# Tuning a nanobody against HPr from Coprococcus catus

The target was an HPr family phosphocarrier protein from Coprococcus catus, and the binder was a nanobody. All structures and binding effects here were computed rather than measured, and may be mistaken.

Target sequence: MISAQVTIHTPHGLHLRPAGELAEEALKYRCRVSLAHGDKEISAKSLLGILSLCIRQDTEITVVCDGMDEQEALEGMVQFIEHL

Starting nanobody: QVQLQESGGGLVQAGGSLRLSCAASGRSVSDYDMGWFRQAPGTEREFVAAIIQIEGRAYYADSVKGRFTISIDKAKNTVYLQMNSLKPEDTAVYYCAAVPADYRSALTVYWGQGTQVTVSS

Structure prediction before any mutation:
Amino acid sequence: MISAQVTIHTPHGLHLRPAGELAEEALKYRCRVSLAHGDKEISAKSLLGILSLCIRQDTEITVVCDGMDEQEALEGMVQFIEHL
Amino acid sequence: QVQLQESGGGLVQAGGSLRLSCAASGRSVSDYDMGWFRQAPGTEREFVAAIIQIEGRAYYADSVKGRFTISIDKAKNTVYLQMNSLKPEDTAVYYCAAVPADYRSALTVYWGQGTQVTVSS
């Protein structure tokens, strides 16, 4: 299990469009991919889960990857989020 | 393919309550993460509440937390949104949403047709 912190810079945070793109990216990996903020942690493969975090612009979140391809998943997710 | 039909919207005074229903057909609500969204004119559709199947937990937008409650009646294949302490800013069309909970399917959001909620001063 590995993790990294990333900041969401999209103008309206993780609203429907960027949340959908993020979930599509997470679905490329076989391991668990989770997003954590505050006391919440949800699967990044769940569109409704991502939206439930209600992440605003310039909010720092933690990406957590746990499984066989966790290194590739973490690198891919971080790069994807940085270029949303 | 799941089909969703919302009901229970209407006109209510500020401070009032409404309960929205989302009747599902074609598939069991147990196969989906279920949620509610809303859209006021000229805005994007915004998240209100969801139940995430794998966790069995409900989540809420900060603007409705403490006032709204999402629930599921599996026997009736129906999702509810209990809305208390309504404010004029809650005025919107409310949409039920379903996303397959297995996470192996392509991301598809199934939407209902929406039900209007109007909160007056």
């Amino acid at each position: 299990m590995i993790s990294a912190q990333v900041t969401i810079h999209t103008p309206h945070g993780l609203h429907l469009r960027p949340a959908g793109e993020l979930a599509e990216e997470a679905l490329k990996y076989r391991c668990r991919v989770s997003l954590a903020h505050g006391d919440k942690e949800i699967s990044a493969k769940s569109l409704l889960g991502i939206l439930s975090l209600c992440i605003r612009q310039d909010t720092e979140i933690t990406v957590v990857c746990d499984g066989m391809d966790e290194q590739e998943a973490l690198e891919g997710m971080v790069q994807f989020i940085e270029h949303l | 393919q799941v089909q969703l039909q919302e009901s229970g919207g209407g006109l209510v005074q500020a401070g009032g309550s409404l309960r929205l229903s989302c009747a599902a057909s074609g598939r069991s609500v147990s196969d989906y993460d279920m949620g509610w969204f809303r859209q006021a004119p000229g805005t994007e559709r915004e998240f209100v509440a969801a139940i995430i199947q794998i966790e069995g937990r409900a989540y809420y937008a900060d603007s409705v937390k403490g006032r709204f409650t999402i629930s599921i009646d599996k026997a009736k294949n129906t999702v509810y949104l209990q809305m208390n302490s309504l404010k004029p800013e809650d005025t919107a069309v409310y949409y039920c949403a379903a996303v397959p909970a297995d996470y192996r399917s392509a991301l598809t959001v199934y939407w209902g047709q929406g039900t209007q909620v109007t909160v007056s001063s």

Residues are numbered sequentially along each chain, not by an antibody scheme.

The starting nanobody cradled the target's helical Leu48 with Asp33 (CDR1), Phe37 (framework), Ala50 and Ile52 (CDR2), and Val99 (CDR3). Its framework Phe47 covered the target's Leu51, Ser52 and Cys54. On the flanks, its Tyr59 met the target's Ile42 and Ser52, while its Leu107 reached another helix.

Each candidate carried nanobody mutations and was compared with the parent sequence, the best design up to that point.

## 1. p.Val99Ile + p.Tyr103Phe + p.Leu107Tyr

In CDR3, Val99 touched the target's Leu48, Tyr103 its Lys45 and Ser46, and Leu107 its Ala23 and Glu24. The candidate was predicted to bind more weakly. It had no reliable pose, leaving the cause unclear.

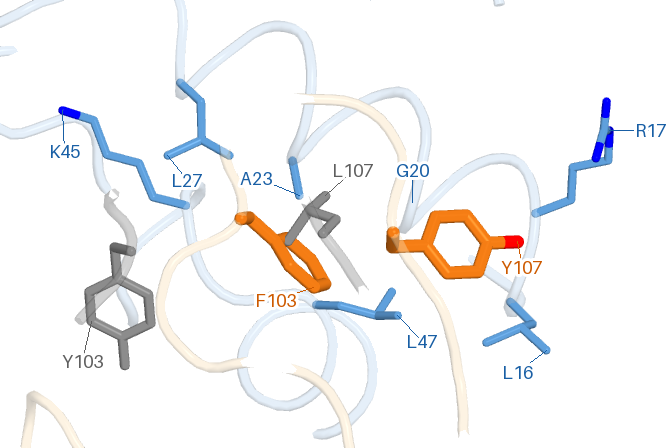
Binder p.Leu107Tyr + p.Tyr103Phe near target Ala23, Leu27 and Lys45, with old side chains gray, new ones orange and target residues blue. Only one of the repeated predictions is pictured each time, with dashes for its possible hydrogen bonds; the text goes by what most predictions agree on, which may be fewer bonds.

## 2. p.Asp33Leu

Asp33 hydrogen-bonded to the target's Ser46 and leaned on its Leu48. Leucine here was predicted to bind much more weakly, and its placement was uncertain. Its side chain cannot accept a hydrogen bond, suggesting that this spot favored a small polar group despite the hydrophobic neighbor.

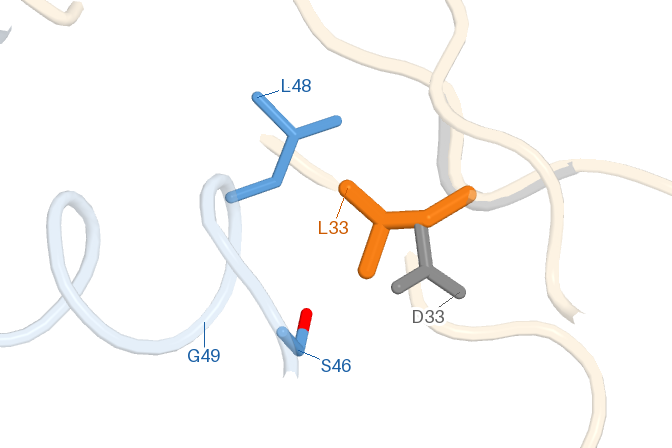
Binder p.Asp33Leu, overlaid on the parent's pose, near target Ser46 and Leu48.

## 3. p.Ile52Asn + p.Glu55Asn

In CDR2, Ile52 lay against the target's Leu48 and Gly49, while Glu55 grazed its Ile42 and Ser43. Weaker binding was predicted, without a dependable pose. A polar amide may cover Leu48 poorly, though neither mutation was tested alone.

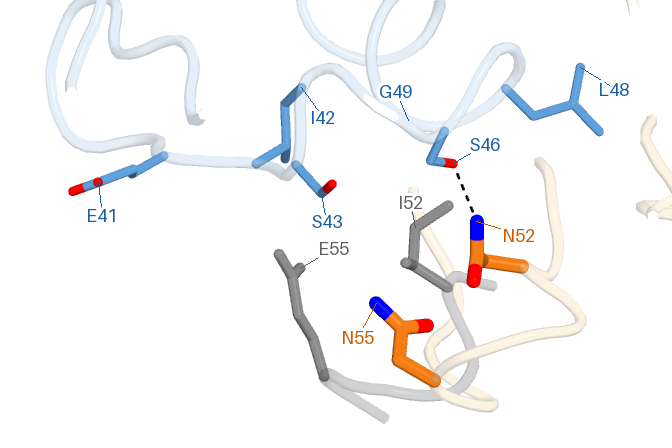
Binder p.Ile52Asn + p.Glu55Asn near target Ile42, Ser43, Leu48 and Gly49.

## 4. p.Ala50Leu

The methyl group of Ala50 rested against the target's Leu48. This candidate was predicted to bind far more weakly and could not be docked convincingly. Leucine probably needed more room than the center of the interface offered.

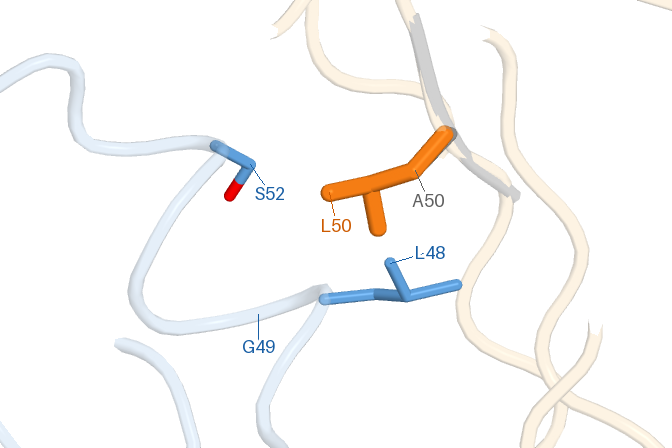
Binder p.Ala50Leu, overlaid on the parent's pose, near target Leu48, Gly49 and Ser52.

## 5. p.Tyr103Arg

Tyr103 sat against the target's Lys45 and Ser46, both in a loop. With arginine, the nanobody was predicted to bind more tightly, and this became the parent sequence. Arg103 lay against the target's Leu27 instead. No salt bridge appeared, so the gain may have come from its flexible hydrocarbon stem finding a nonpolar surface.

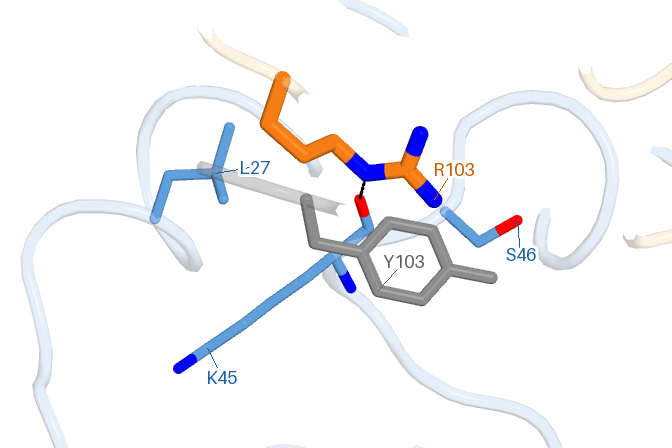
Binder p.Tyr103Arg near target Leu27, Lys45 and Ser46.

## 6. p.Ala50Thr + p.Arg103Val

Ala50 touched the target's Leu48, and Arg103 its Leu27. Predicted binding was about the same, so the parent stayed. Thr50 only brushed the target's Leu48 and Ser52, while Val103 still met Leu27. Unless the effects canceled, position 50 tolerated modest growth and position 103 needed no charge.

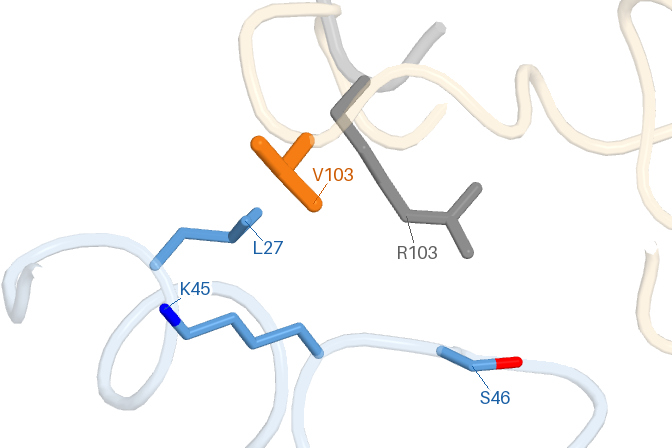
Binder p.Arg103Val near target Leu27, Lys45 and Ser46.

## 7. p.Tyr59Arg + p.Ser105Arg

Tyr59 in CDR2 contacted the target's Ile42 and Ser52, whereas Ser105 in CDR3 had no lasting partner. The pair was predicted to bind more tightly and was carried forward. Arg59 kept both contacts and hydrogen-bonded to the backbone of the target's Glu41, in a strand. Leu107 also reached the target's Leu27. Arg105 made no stable contact, so Arg59 was the likelier, though unproven, contributor.

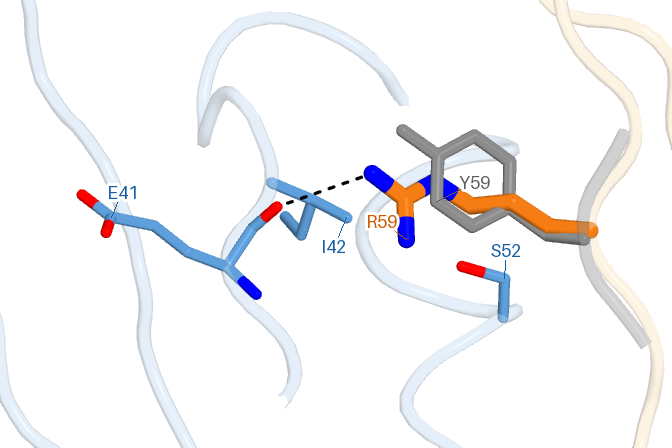
Binder p.Tyr59Arg near target Glu41, Ile42 and Ser52.

## 8. p.Asp31Ser + p.Arg105Glu + p.Leu107Asn

Neither Asp31 in CDR1 nor Arg105 had a steady partner, but Leu107 spanned the target's Ala23, Glu24 and Leu27. Together, the mutations were predicted to bind more weakly. Asn107 touched the target's Gly20 and hydrogen-bonded to its Glu24, but left Ala23 and Leu27. The bond perhaps failed to repay the lost hydrophobic contact, although the charge reversal at 105 could also have mattered.

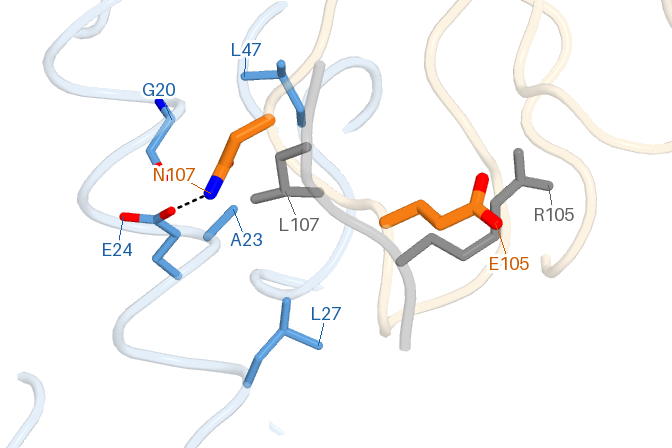
Binder p.Leu107Asn + p.Arg105Glu near target Gly20, Ala23, Glu24 and Leu27.

## 9. p.Asp33Phe + p.Ile52Met + p.Leu107Gly

Asp33 and Ile52 both contacted the target's Leu48, and Leu107 covered its Ala23, Glu24 and Leu27. Much weaker binding was predicted, with no trustworthy pose. Crowding at 33 and the missing side chain at 107 were both plausible causes.

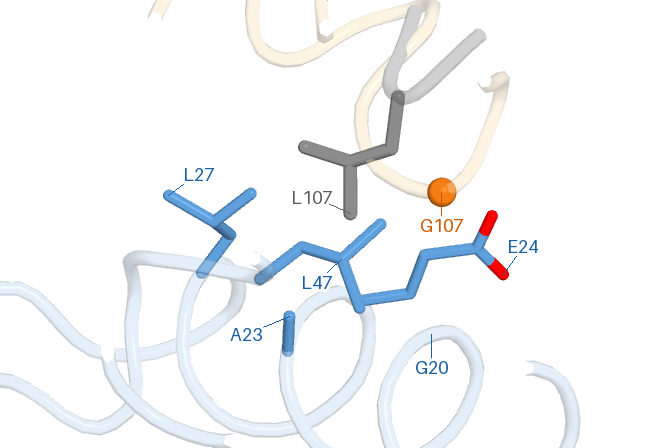
Binder p.Leu107Gly near target Ala23, Glu24 and Leu27.

## 10. p.Asp33Val + p.Arg59Phe + p.Arg103Leu

Asp33 met the target's Leu48, Arg59 bonded to its Glu41 backbone, and Arg103 touched its Leu27. The candidate was predicted to bind far more weakly, and its position was unresolved. Three charged groups had become hydrophobic, possibly sacrificing polar interactions around the rim.

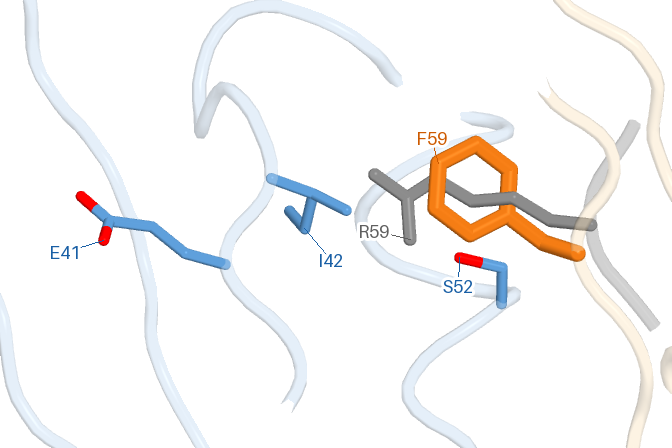
Binder p.Arg59Phe near target Glu41, Ile42 and Ser52.

## 11. p.Glu55Ala + p.Arg103His

Glu55 skimmed the target's Ile42 and Ser43, while Arg103 rested on its Leu27. This combination was predicted to bind more weakly. Ala55 had no persistent contact, and His103 lay against the target's Lys45, as tyrosine had. Leaving Leu27 may explain the loss, though the alanine could have contributed.

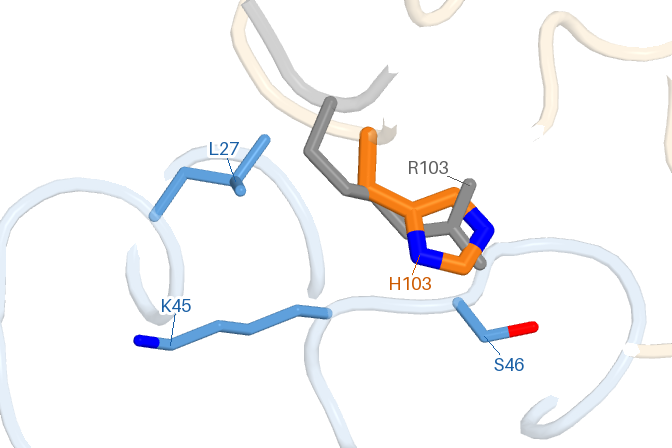
Binder p.Arg103His near target Leu27, Lys45 and Ser46.

## 12. p.Gly35Pro + p.Arg59Tyr

Gly35 in CDR1 just reached the target's Leu48, and Arg59 engaged its Glu41, Ile42 and Ser52. The model predicted much weaker binding and gave no credible pose. Tyr59 had been accommodated earlier, so suspicion fell on proline, which restricts the backbone.

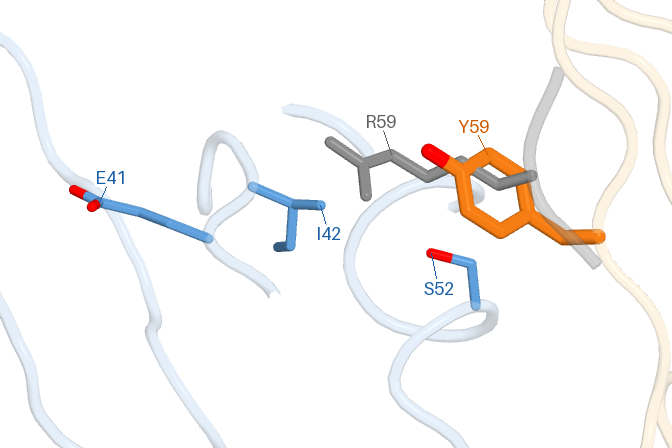
Binder p.Arg59Tyr near target Glu41, Ile42 and Ser52.

## 13. p.Gly35Leu + p.Arg103Ser

Gly35 lay at the edge of the target's Leu48, and Arg103 against its Leu27. The candidate was predicted to bind much more weakly, with an uncertain orientation. Leu35 might have filled space that Leu48 needed, and Ser103 offered little nonpolar surface.

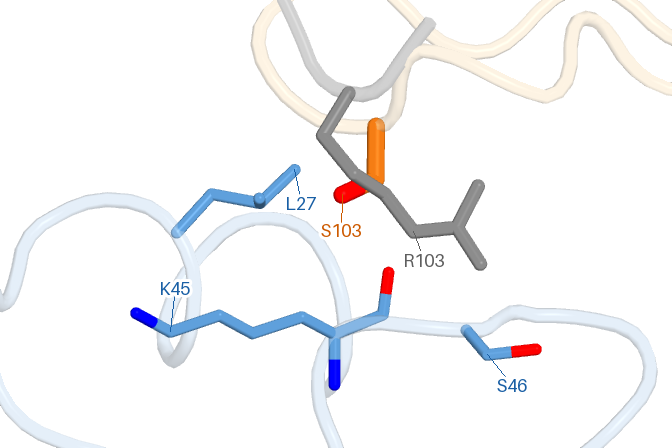
Binder p.Arg103Ser, overlaid on the parent's pose, near target Leu27, Lys45 and Ser46.

## 14. p.Val29Ile + p.Arg105Glu + p.Leu107Asn

Val29 in CDR1 and Arg105 lacked stable contacts, while Leu107 touched the target's Ala23, Glu24 and Leu27. Weaker binding was predicted. Asn107 met the target's Gly20 and Glu24 without a hydrogen bond, and Arg103 also slipped off Leu27. The resemblance to candidate 8 implicated the two shared mutations without separating them.

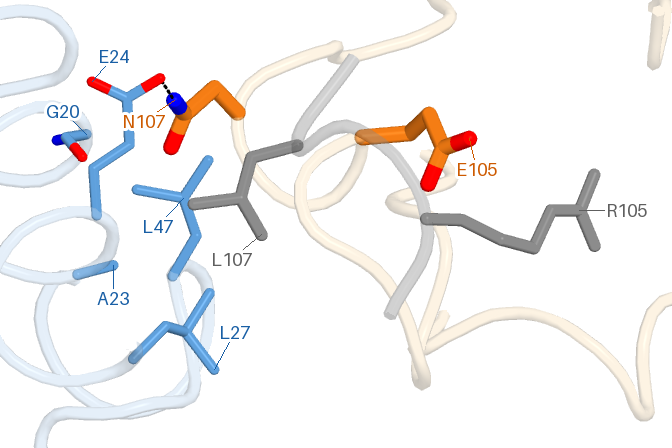
Binder p.Leu107Asn + p.Arg105Glu near target Gly20, Ala23, Glu24 and Leu27.

## 15. p.Met34Glu + p.Val99Ile + p.Leu107Thr

Met34 in CDR1 grazed the target's Leu48, Val99 met its Leu47 and Leu48, and Leu107 its Ala23, Glu24 and Leu27. The trio was predicted to bind far more weakly. Glu34 and Ile99 preserved the old contacts, while Thr107 traded Leu27 for the target's Gly20 and hydrogen-bonded to Glu24. These shifts hardly explained so large a drop. Position 34 usually faces a nanobody's core, where a charge could be disruptive.

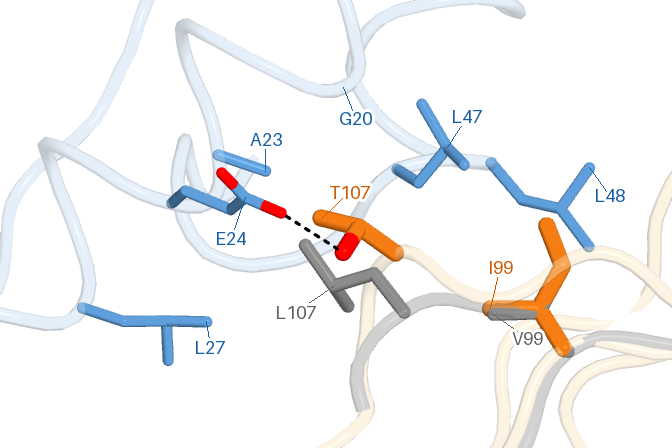
Binder p.Leu107Thr + p.Val99Ile near target Gly20, Glu24, Leu47 and Leu48.

## 16. p.Asp33Leu + p.Gly35Met + p.Leu107Met

Asp33 and Gly35 bordered the target's Leu48, while Leu107 lay along its Ala23, Glu24 and Leu27. Predicted binding was much weaker, and no clear pose emerged. Leu33 had caused a large loss alone, so little could be inferred about either methionine.

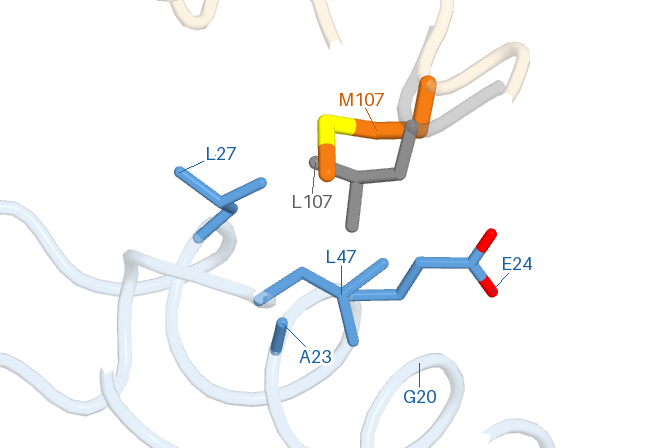
Binder p.Leu107Met, overlaid on the parent's pose, near target Ala23, Glu24 and Leu27.

## 17. p.Asp33Trp + p.Leu107Phe

Aromatic rings replaced Asp33, beside the target's Leu48, and Leu107, beside its Ala23, Glu24 and Leu27. The result was predicted to bind far more weakly and could not be placed reliably. This fitted an intolerance of hydrophobic residues at 33, though Phe107 might have shared the blame.

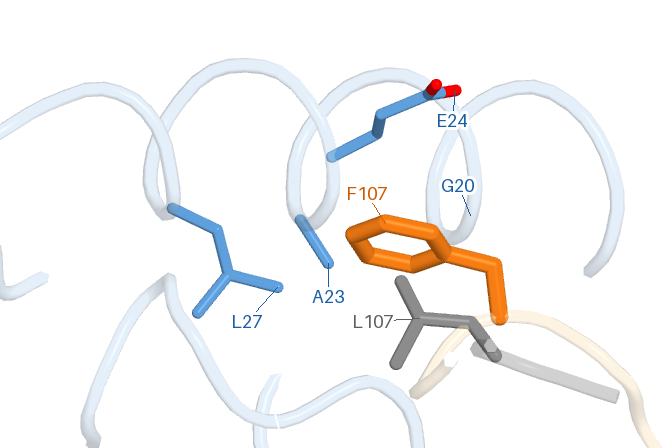
Binder p.Leu107Phe near target Ala23, Glu24 and Leu27.

## 18. p.Asp31Ser + p.Ile52Phe + p.Val99Phe

Asp31 had no regular partner, Ile52 touched the target's Leu48, and Val99 its Leu47 and Leu48. This candidate was predicted to bind more tightly and became the parent sequence. Phe52 covered the target's Leu48 and Gly49, and Phe99 extended to its Leu51. The binder's Phe47 gained contact with Leu48, and its Leu107 shifted from Ala23 to Gly20. Fuller burial of the target's leucines probably outweighed losing the Asp33 contact with Leu48 and the Arg59 bond to Glu41.

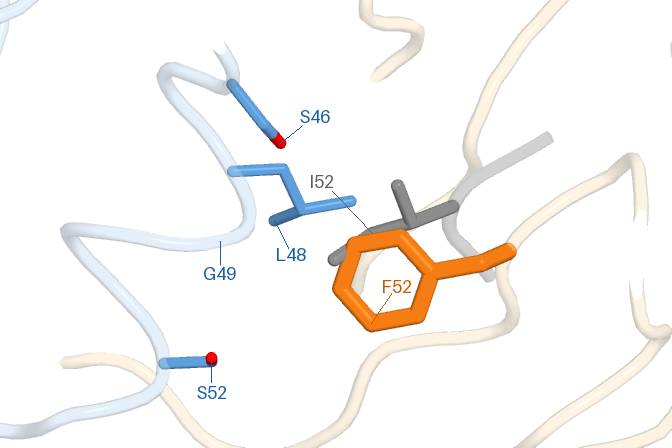
Binder p.Ile52Phe near target Ser46, Leu48, Gly49 and Ser52.

## 19. p.Phe52Leu

Phe52 lay over the target's Leu48 and Gly49. Leucine left predicted binding essentially unchanged, and the parent was retained. Leu52 kept both contacts, the Asp33 contact and Arg59 bond returned, and framework Glu44 hydrogen-bonded to the target's His12. An aromatic ring thus seemed unnecessary at 52, hinting that Phe99 mattered more in candidate 18.

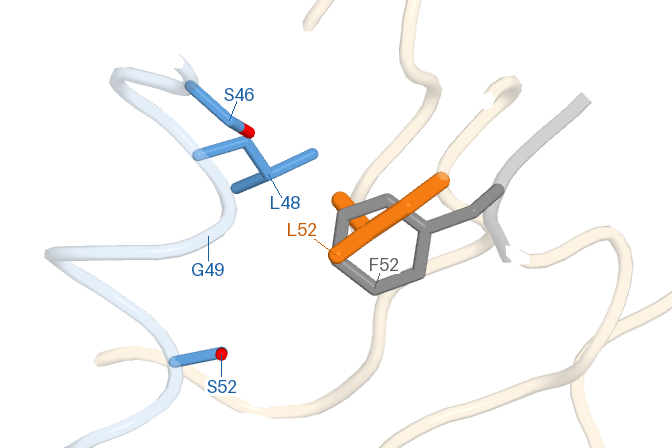
Binder p.Phe52Leu near target Leu48 and Gly49.

## The resulting nanobody

Candidate 18 was best overall and was predicted to bind far more tightly than the start, with moderate confidence in its interface. It carried p.Asp31Ser + p.Ile52Phe + p.Tyr59Arg + p.Val99Phe + p.Tyr103Arg + p.Ser105Arg.

Final sequence: QVQLQESGGGLVQAGGSLRLSCAASGRSVSSYDMGWFRQAPGTEREFVAAIFQIEGRARYADSVKGRFTISIDKAKNTVYLQMNSLKPEDTAVYYCAAFPADRRRALTVYWGQGTQVTVSS

In its model, Arg59 hydrogen-bonded to the target's Ser52, and Glu44 touched its His12. Framework Asp62 formed a salt bridge with the target's Lys40, although the binder's like-charged Lys65 sat close by.

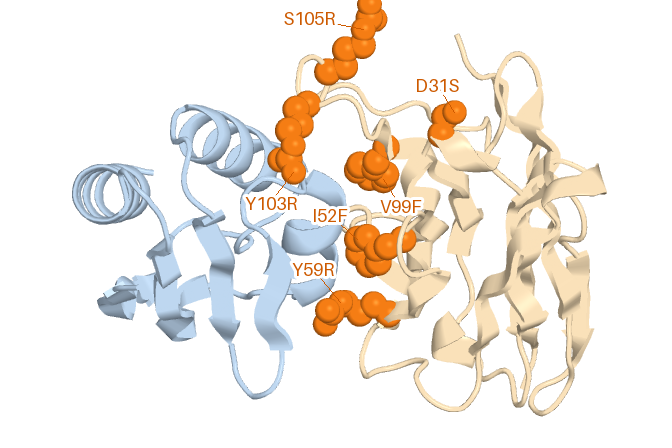
The whole final complex, with the target pale blue, the binder pale orange and side chains that differ from the start as orange spheres.

## What this target wants from a binder

The predictions favored a hydrophobic cradle around the target's Leu47, Leu48 and Leu51: phenylalanines at binder positions 37, 47 and 99, phenylalanine or leucine at 52, and a small residue at 50. On the flanks, they favored arginine at 59 to donate hydrogen bonds, arginine or possibly valine at 103 against the target's Leu27, and leucine at 107 along the helix bearing its Glu24.

They argued against leucine at 50 and against hydrophobic replacements for Asp33, even though that residue had no steady contact in the final model. More tentatively, since these mutations only came in combinations, they disfavored replacing Gly35, putting a charge at 34, and trading Leu107 for a short polar side chain, even one that made a hydrogen bond.